The target is an ABM domain-containing protein from Porphyromonadaceae: MIRINVALRVKLENKEKLIEVLRELAVKSRQENGCIGYDIFSNMMEPDRLEIIETWANADVLETHRNTEHFIRLVPQMIALSEEKTTDKFTYEVI

The starting binder is a nanobody, numbered sequentially along its chain: QVQLQESGGGLVQAGGSLRLSCAVSGSLSSGYALGWYRQAPGKQREFVASITNSGITFYRDSVKGRFTISRDNAKNTVYLQMNSLKPEDTAVYYCNALELYDDFWGDPELYWGQGTQVTVSS

Here is the predicted structure of the unmutated complex.
Amino acid sequence: MIRINVALRVKLENKEKLIEVLRELAVKSRQENGCIGYDIFSNMMEPDRLEIIETWANADVLETHRNTEHFIRLVPQMIALSEEKTTDKFTYEVI
Amino acid sequence: QVQLQESGGGLVQAGGSLRLSCAVSGSLSSGYALGWYRQAPGKQREFVASITNSGITFYRDSVKGRFTISRDNAKNTVYLQMNSLKPEDTAVYYCNALELYDDFWGDPELYWGQGTQVTVSS
């Protein structure tokens, strides 16, 4: 299984718009085969920080995800609304 | 390092047609999508159309049947054919490239052009 953590920083004036984009991205991504989880978090200590936590079955389903209509339409909007974006990717197994 | 340059904007009467071009220079990985967004004064930049590296196209509902996105890989150019233009299509049109990289280690990267003005008069 693969975990992806995307940390976003947003100007507060753009936060509501960014959440709207992220909400649609999450809803549509959860419907994909091999999406185990796709969740959006607001940081309780830093109001300008959001995090996307994704869990995918394998690399092949991630390749499919990156070619979906919602990814290609919404990810550019997410990037344009964000001041900073960092991504961590992990392989893992449940122990 | 990737640069995009739009051309083909202008003034056109309602019902008319324009063809936008976007020349892409620099190195892109093998996995990328090209697209068009637009922004009217005082509004957010909105999605218009995109085309994947494999040629799959996506459109905003309000432009389906009127606009056609295409690409010429030999010229590294993406086109937006705009037919049956309406005054509400008036905006600055931006070309973009979404680079996806070949492996899952790379982050998506987004490149924008400078924009080209399209004005549709009634």

All structures and effects on binding here come from computer predictions, not measurements.

The binder's I56, in CDR2, has no steady contact with the target. What happens to predicted binding with I56T? It likely stays put. Threonine finds no partner either, suggesting that this position contributes little. The parent sequence, meaning the best design so far, is unchanged.

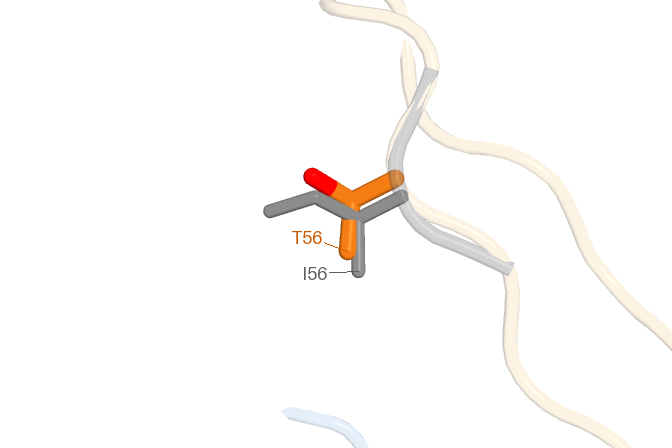
I56T, with no target residue near enough to draw; close-ups show the old side chain in gray, the new one in orange and target residues in blue. Only one of the repeated predictions is pictured each time, with dashes for its possible hydrogen bonds; only those that persist from model to model count as bonds in the text.

L100, in CDR3, rests against the target's R66 and F71. Would L100I be expected to raise or lower binding? Neither, so leucine stays. Isoleucine only grazes the target's R66, N67 and F71, which suggests that snug packing here is not essential.

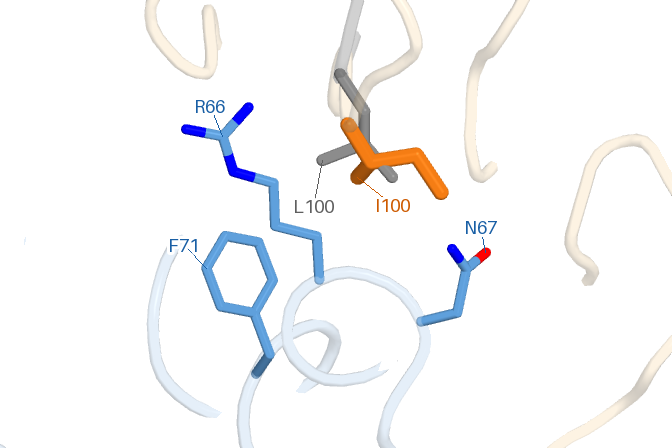
L100I beside target residues R66, N67 and F71.

Nearby in CDR3, L98 lies against the target's F71 and P76. True or false: L98P strengthens predicted binding? False; it gets much weaker, and the swap is dropped. The variant has no reliable modelled position on the target. Proline lacks leucine's reach and backbone NH, so it may both remove hydrophobic contact and distort the base of the loop.

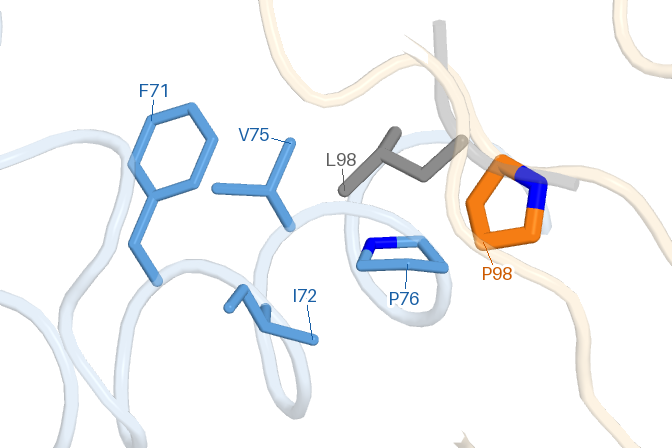
L98P with target residues F71, I72, V75 and P76.

W105, in CDR3, only brushes the target's K89. Is W105F predicted to be better, worse or a tie? A tie, so tryptophan stays. Phenylalanine brushes the same lysine, and ring size probably matters little with so light a contact.

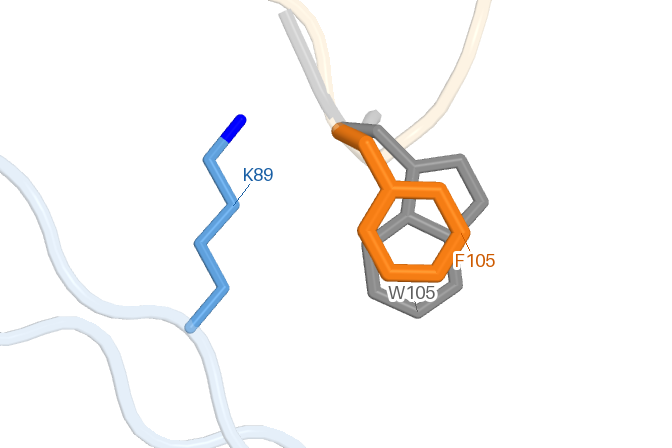
W105F next to the target's K89.

A33, in CDR1, touches the target's I72. How does modelled binding respond to A33V? It holds roughly steady, and the swap is not kept. Valine also meets I72, while the binder's L98 loses the target's F71 and some framework contacts shift. The extra bulk seems tolerated without adding anything.

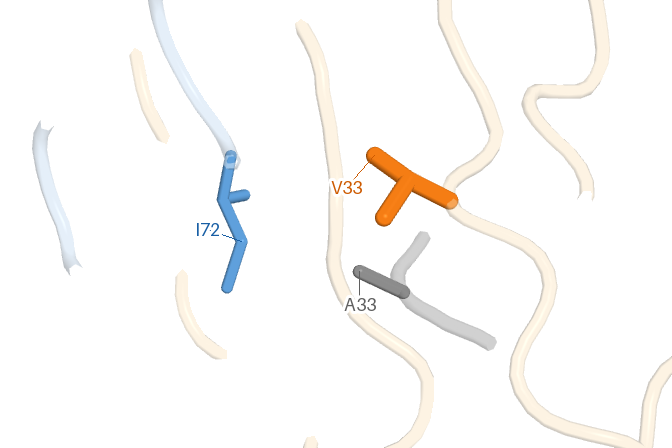
A33V against the target's I72.

This round pairs two CDR3 swaps, at L98, which contacts the target's F71 and P76, and D103, which skims its R66. Would L98R+D103N be expected to raise or lower binding? Lower it greatly, so neither is kept. No dependable bound arrangement emerges. A charged arginine on a hydrophobic patch is a plausible cause, but the loss of aspartate's negative charge cannot be ruled out.

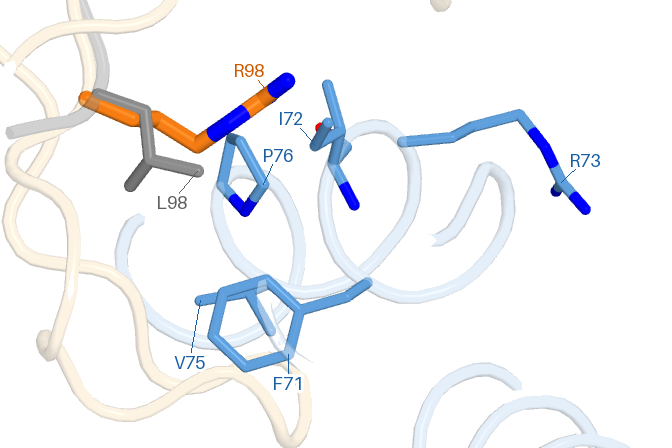
L98R, with the variant overlaid on the parent's pose, among target residues F71, I72, R73, V75 and P76.

G31, in CDR1, makes no lasting target contact. Is it true that G31N strengthens predicted binding? No, it is essentially unchanged, and glycine remains. Asparagine does hydrogen-bond to the target's E63, but such a bond may gain little over those both groups could make with water.

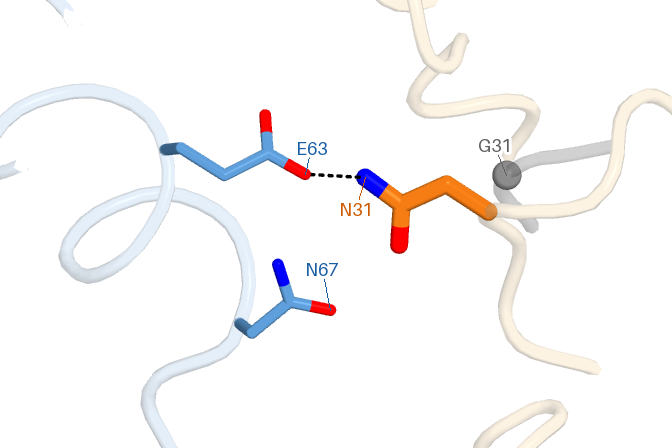
G31N near target residues E63 and N67.

D107, in CDR3, forms a salt bridge with the target's K85 and both touches and hydrogen-bonds to its T87. Does D107P come out better, worse or tied in predicted binding? Tied, and it is not adopted. Proline keeps only the packing against T87. The binder's F104 loses contacts too, while its W112 gains the target's P76. The salt bridge appears dispensable, perhaps because new packing offsets its loss.

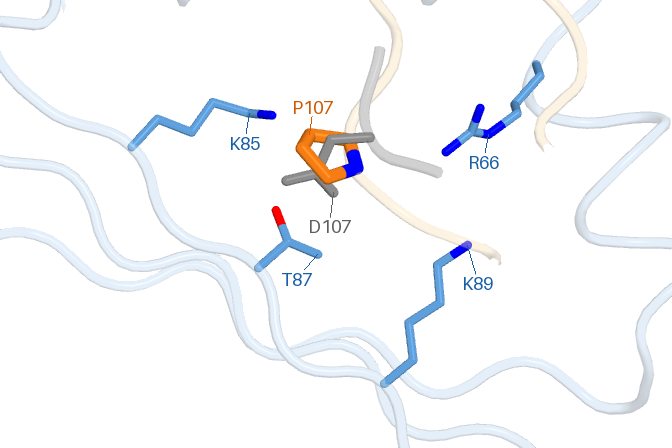
D107P with target residues R66, K85, T87 and K89.

T52, in CDR2, scarcely reaches the target's I72. What happens to predicted binding with T52L? It goes up, and this variant becomes the parent sequence. Leucine settles against the target's N67 and I72, and the binder's L98 now meets I72 too. The longer, nonpolar side chain probably helps bury that isoleucine.

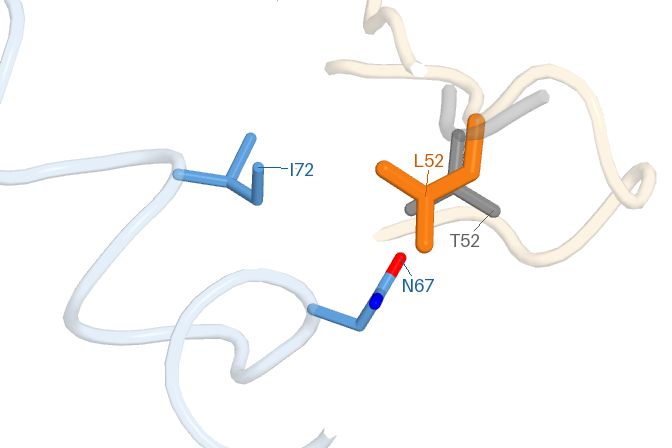
T52L beside target residues N67 and I72.

In the new parent, L98 contacts the target's I72 and P76. Should L98F raise or lower predicted binding? Neither, so leucine is retained. The ring covers the target's F71, I72, V75 and P76, yet the wider contact brings no clear gain. Given the earlier swaps here, the position seems to need hydrophobic bulk, which either residue supplies.

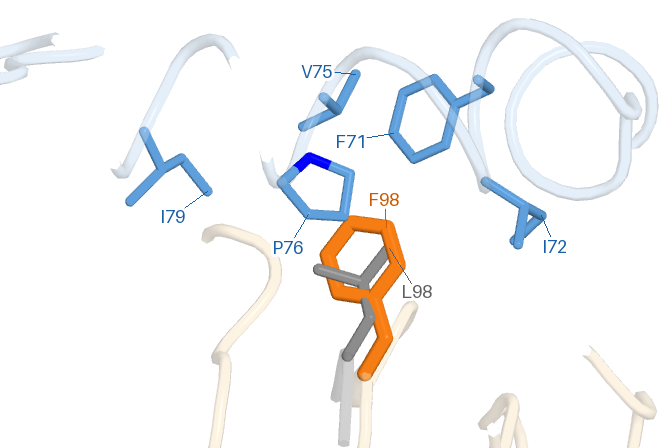
L98F among target residues F71, I72, V75, P76 and I79.

F58, in CDR2, lies on the target's T68, E69 and I72, while G106, in CDR3, hydrogen-bonds through its backbone to the target's K89. True or false: F58Y+G106A strengthens predicted binding? True, and both swaps join the parent sequence. The old contacts persist, tyrosine adds a hydrogen bond to the target's N67 backbone, and the binder's W105 reaches the target's T91. That bond might help, or alanine might stiffen the loop; this round cannot separate the two.

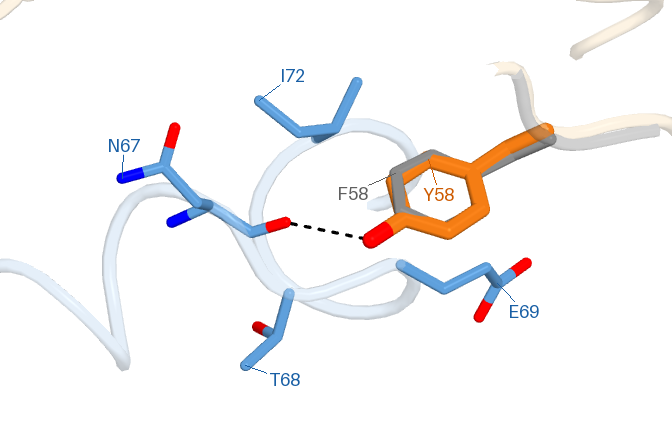
F58Y with target residues N67, T68, E69 and I72.

F104, in CDR3, contacts the target's I2, A59 and L62, with a backbone hydrogen bond to its K89. Is F104I predicted to be better, worse or a tie? Better, and it is carried forward. Isoleucine keeps that bond and trades I2 for the target's E63 and R66, while the binder's A106 gains a backbone bond to R66. A compact hydrophobic side chain may fit this helix face more closely than a ring.

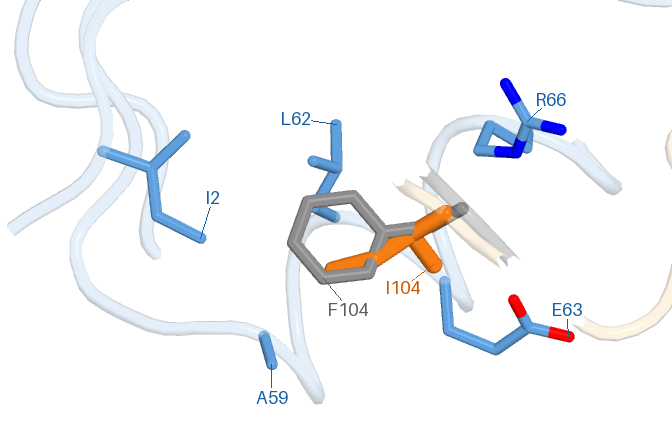
F104I among target residues I2, A59, L62, E63 and R66.

Y58 rests on the target's T68, E69 and I72 and hydrogen-bonds to its N67 backbone. What does the reversal Y58F do to modelled binding? It leaves it about level, so tyrosine stays. The packing survives without the hydrogen bond, so the hydroxyl seems to matter little. This hints that G106A contributed to the earlier gain, though it is never tested alone.

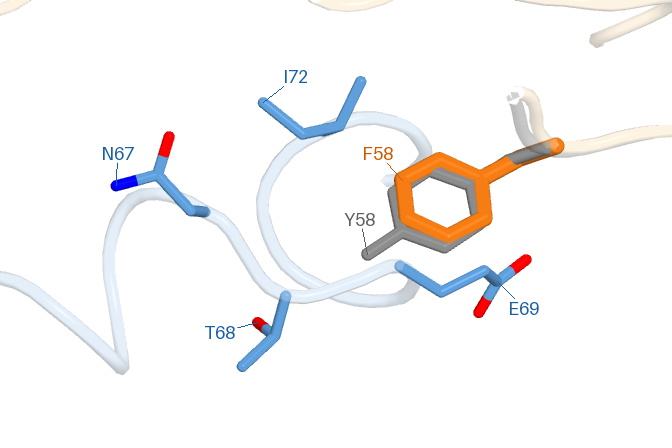
Y58F beside target residues N67, T68, E69 and I72.

L110, in CDR3, touches the target's P76 and I79. Would L110T be expected to raise or lower binding? Raise it, and the swap enters the parent sequence. Threonine touches only P76, but the binder's N96 now meets that proline too, and its Y37 and R45 gain hydrogen bonds to the target's I72 and Q77, respectively. A smaller side chain may let the nanobody sit closer to the helix.

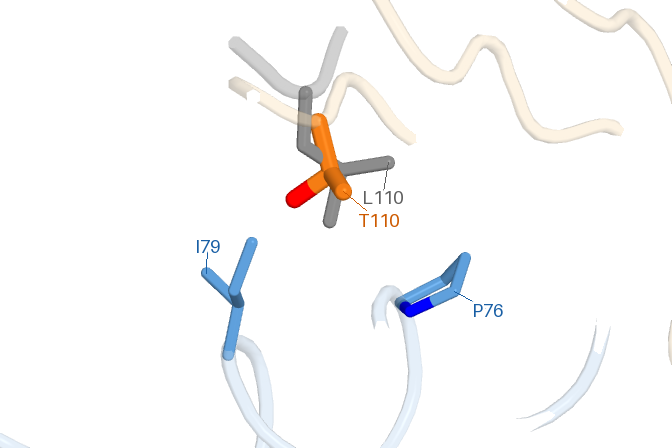
L110T near target residues P76 and I79.

Y32, in CDR1, has no steady partner, whereas W105 now lies on the target's I2, K89 and T91 and makes a backbone bond to K89. Is it true that Y32H+W105L strengthens predicted binding? No, it is about the same, and neither swap is kept. Histidine finds no partner, and leucine retains only the backbone bond. Tryptophan's packing looks expendable, although the two swaps could mask each other.

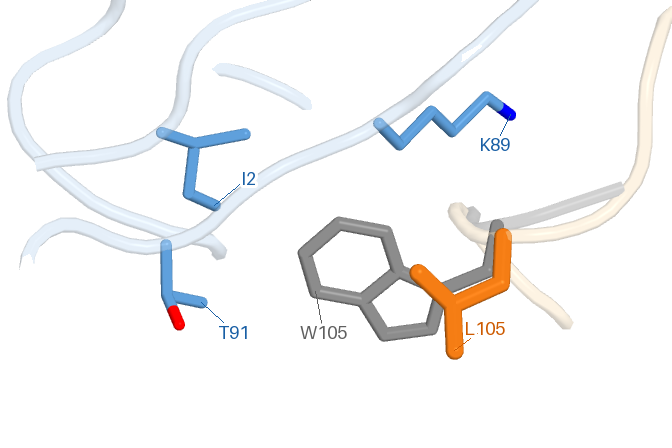
W105L with target residues I2, K89 and T91.

I104 sits against the target's A59, L62, E63 and R66. Is predicted binding better, worse or tied with I104R? Far worse, so isoleucine remains. Arginine still touches A59 and gains a salt bridge with the target's D60 and a backbone bond to R66, but gives up the other packing. The binder's P108 and T110 also lose contacts. The new charge pair apparently cannot make up for the lost hydrophobic fit.

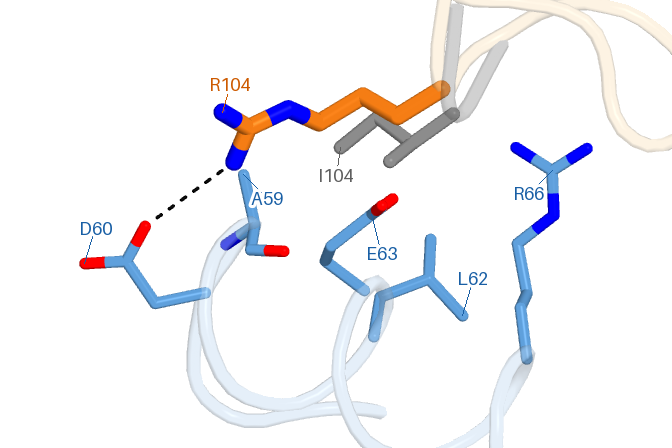
I104R among target residues A59, D60, L62, E63 and R66.

N96, at the base of CDR3, touches the target's P76. What happens to predicted binding with N96Y? It falls sharply, and the swap is discarded. Tyrosine keeps P76 and hydrogen-bonds to the target's I72 backbone, but the binder's Y37, R45 and D103 each lose a hydrogen bond. The large ring probably crowds a closely fitted area and displaces its neighbors.

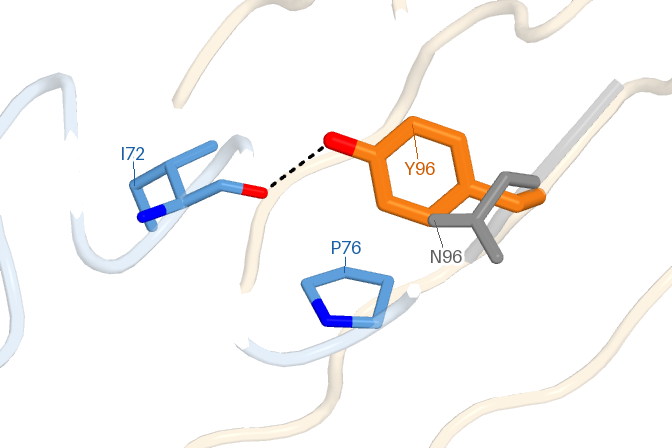
N96Y beside target residues I72 and P76.

T110 contacts the target's P76. Would T110A be expected to raise or lower binding? Neither, so threonine stays. Alanine touches the target's P76 and I79, while the binder's P108 loses the target's F71. Threonine's advantage over leucine thus probably comes from its size rather than its hydroxyl.

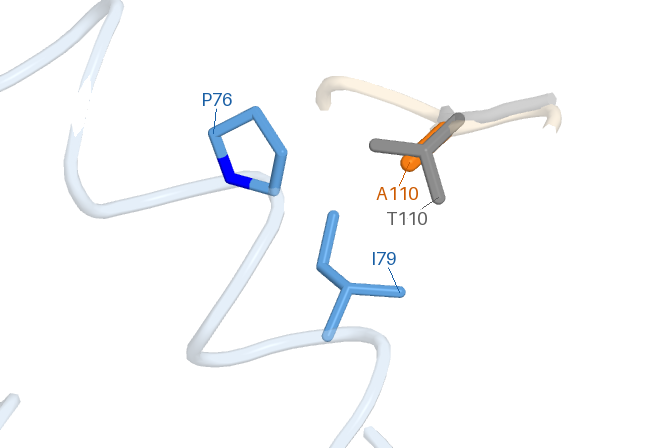
T110A with target residues P76 and I79.

The best design overall carries T52L+F58Y+F104I+G106A+L110T and is predicted, with a confidently modelled interface, to bind far better than the starting nanobody: QVQLQESGGGLVQAGGSLRLSCAVSGSLSSGYALGWYRQAPGKQREFVASILNSGITYYRDSVKGRFTISRDNAKNTVYLQMNSLKPEDTAVYYCNALELYDDIWADPETYWGQGTQVTVSS

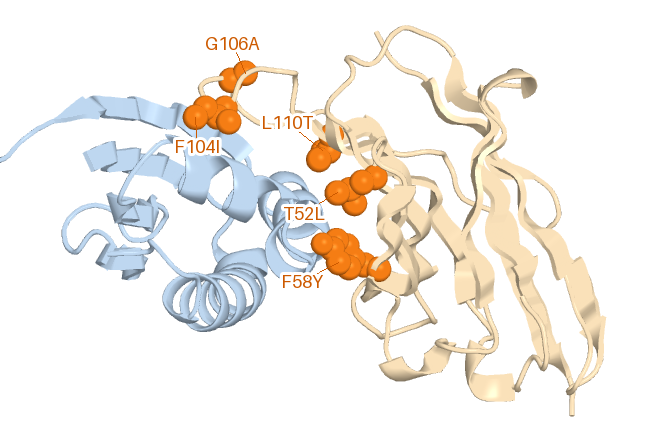
The final complex, with the target in pale blue, the binder in pale orange and side chains that differ from the start as orange spheres.

The predictions favor a binder that covers the target's helical patch at F71, I72 and P76 with well-fitted hydrophobic groups: leucine at binder position 52, leucine or phenylalanine at 98, and an aromatic ring at 58. They also favor isoleucine at 104, against the target's A59, L62, E63 and R66. Near the target's P76, modest size is preferred, with asparagine at binder position 96 and threonine or alanine at 110. Alanine at 106 is worth retaining, as its backbone bonds to the target's R66 and K89, though its own contribution is unproven.

Adding or removing a single hydrogen bond or salt bridge tends to change predicted binding little. The swaps to avoid are proline at 98, arginine at 104, tyrosine at 96 and probably arginine at 98, which is seen only alongside D103N.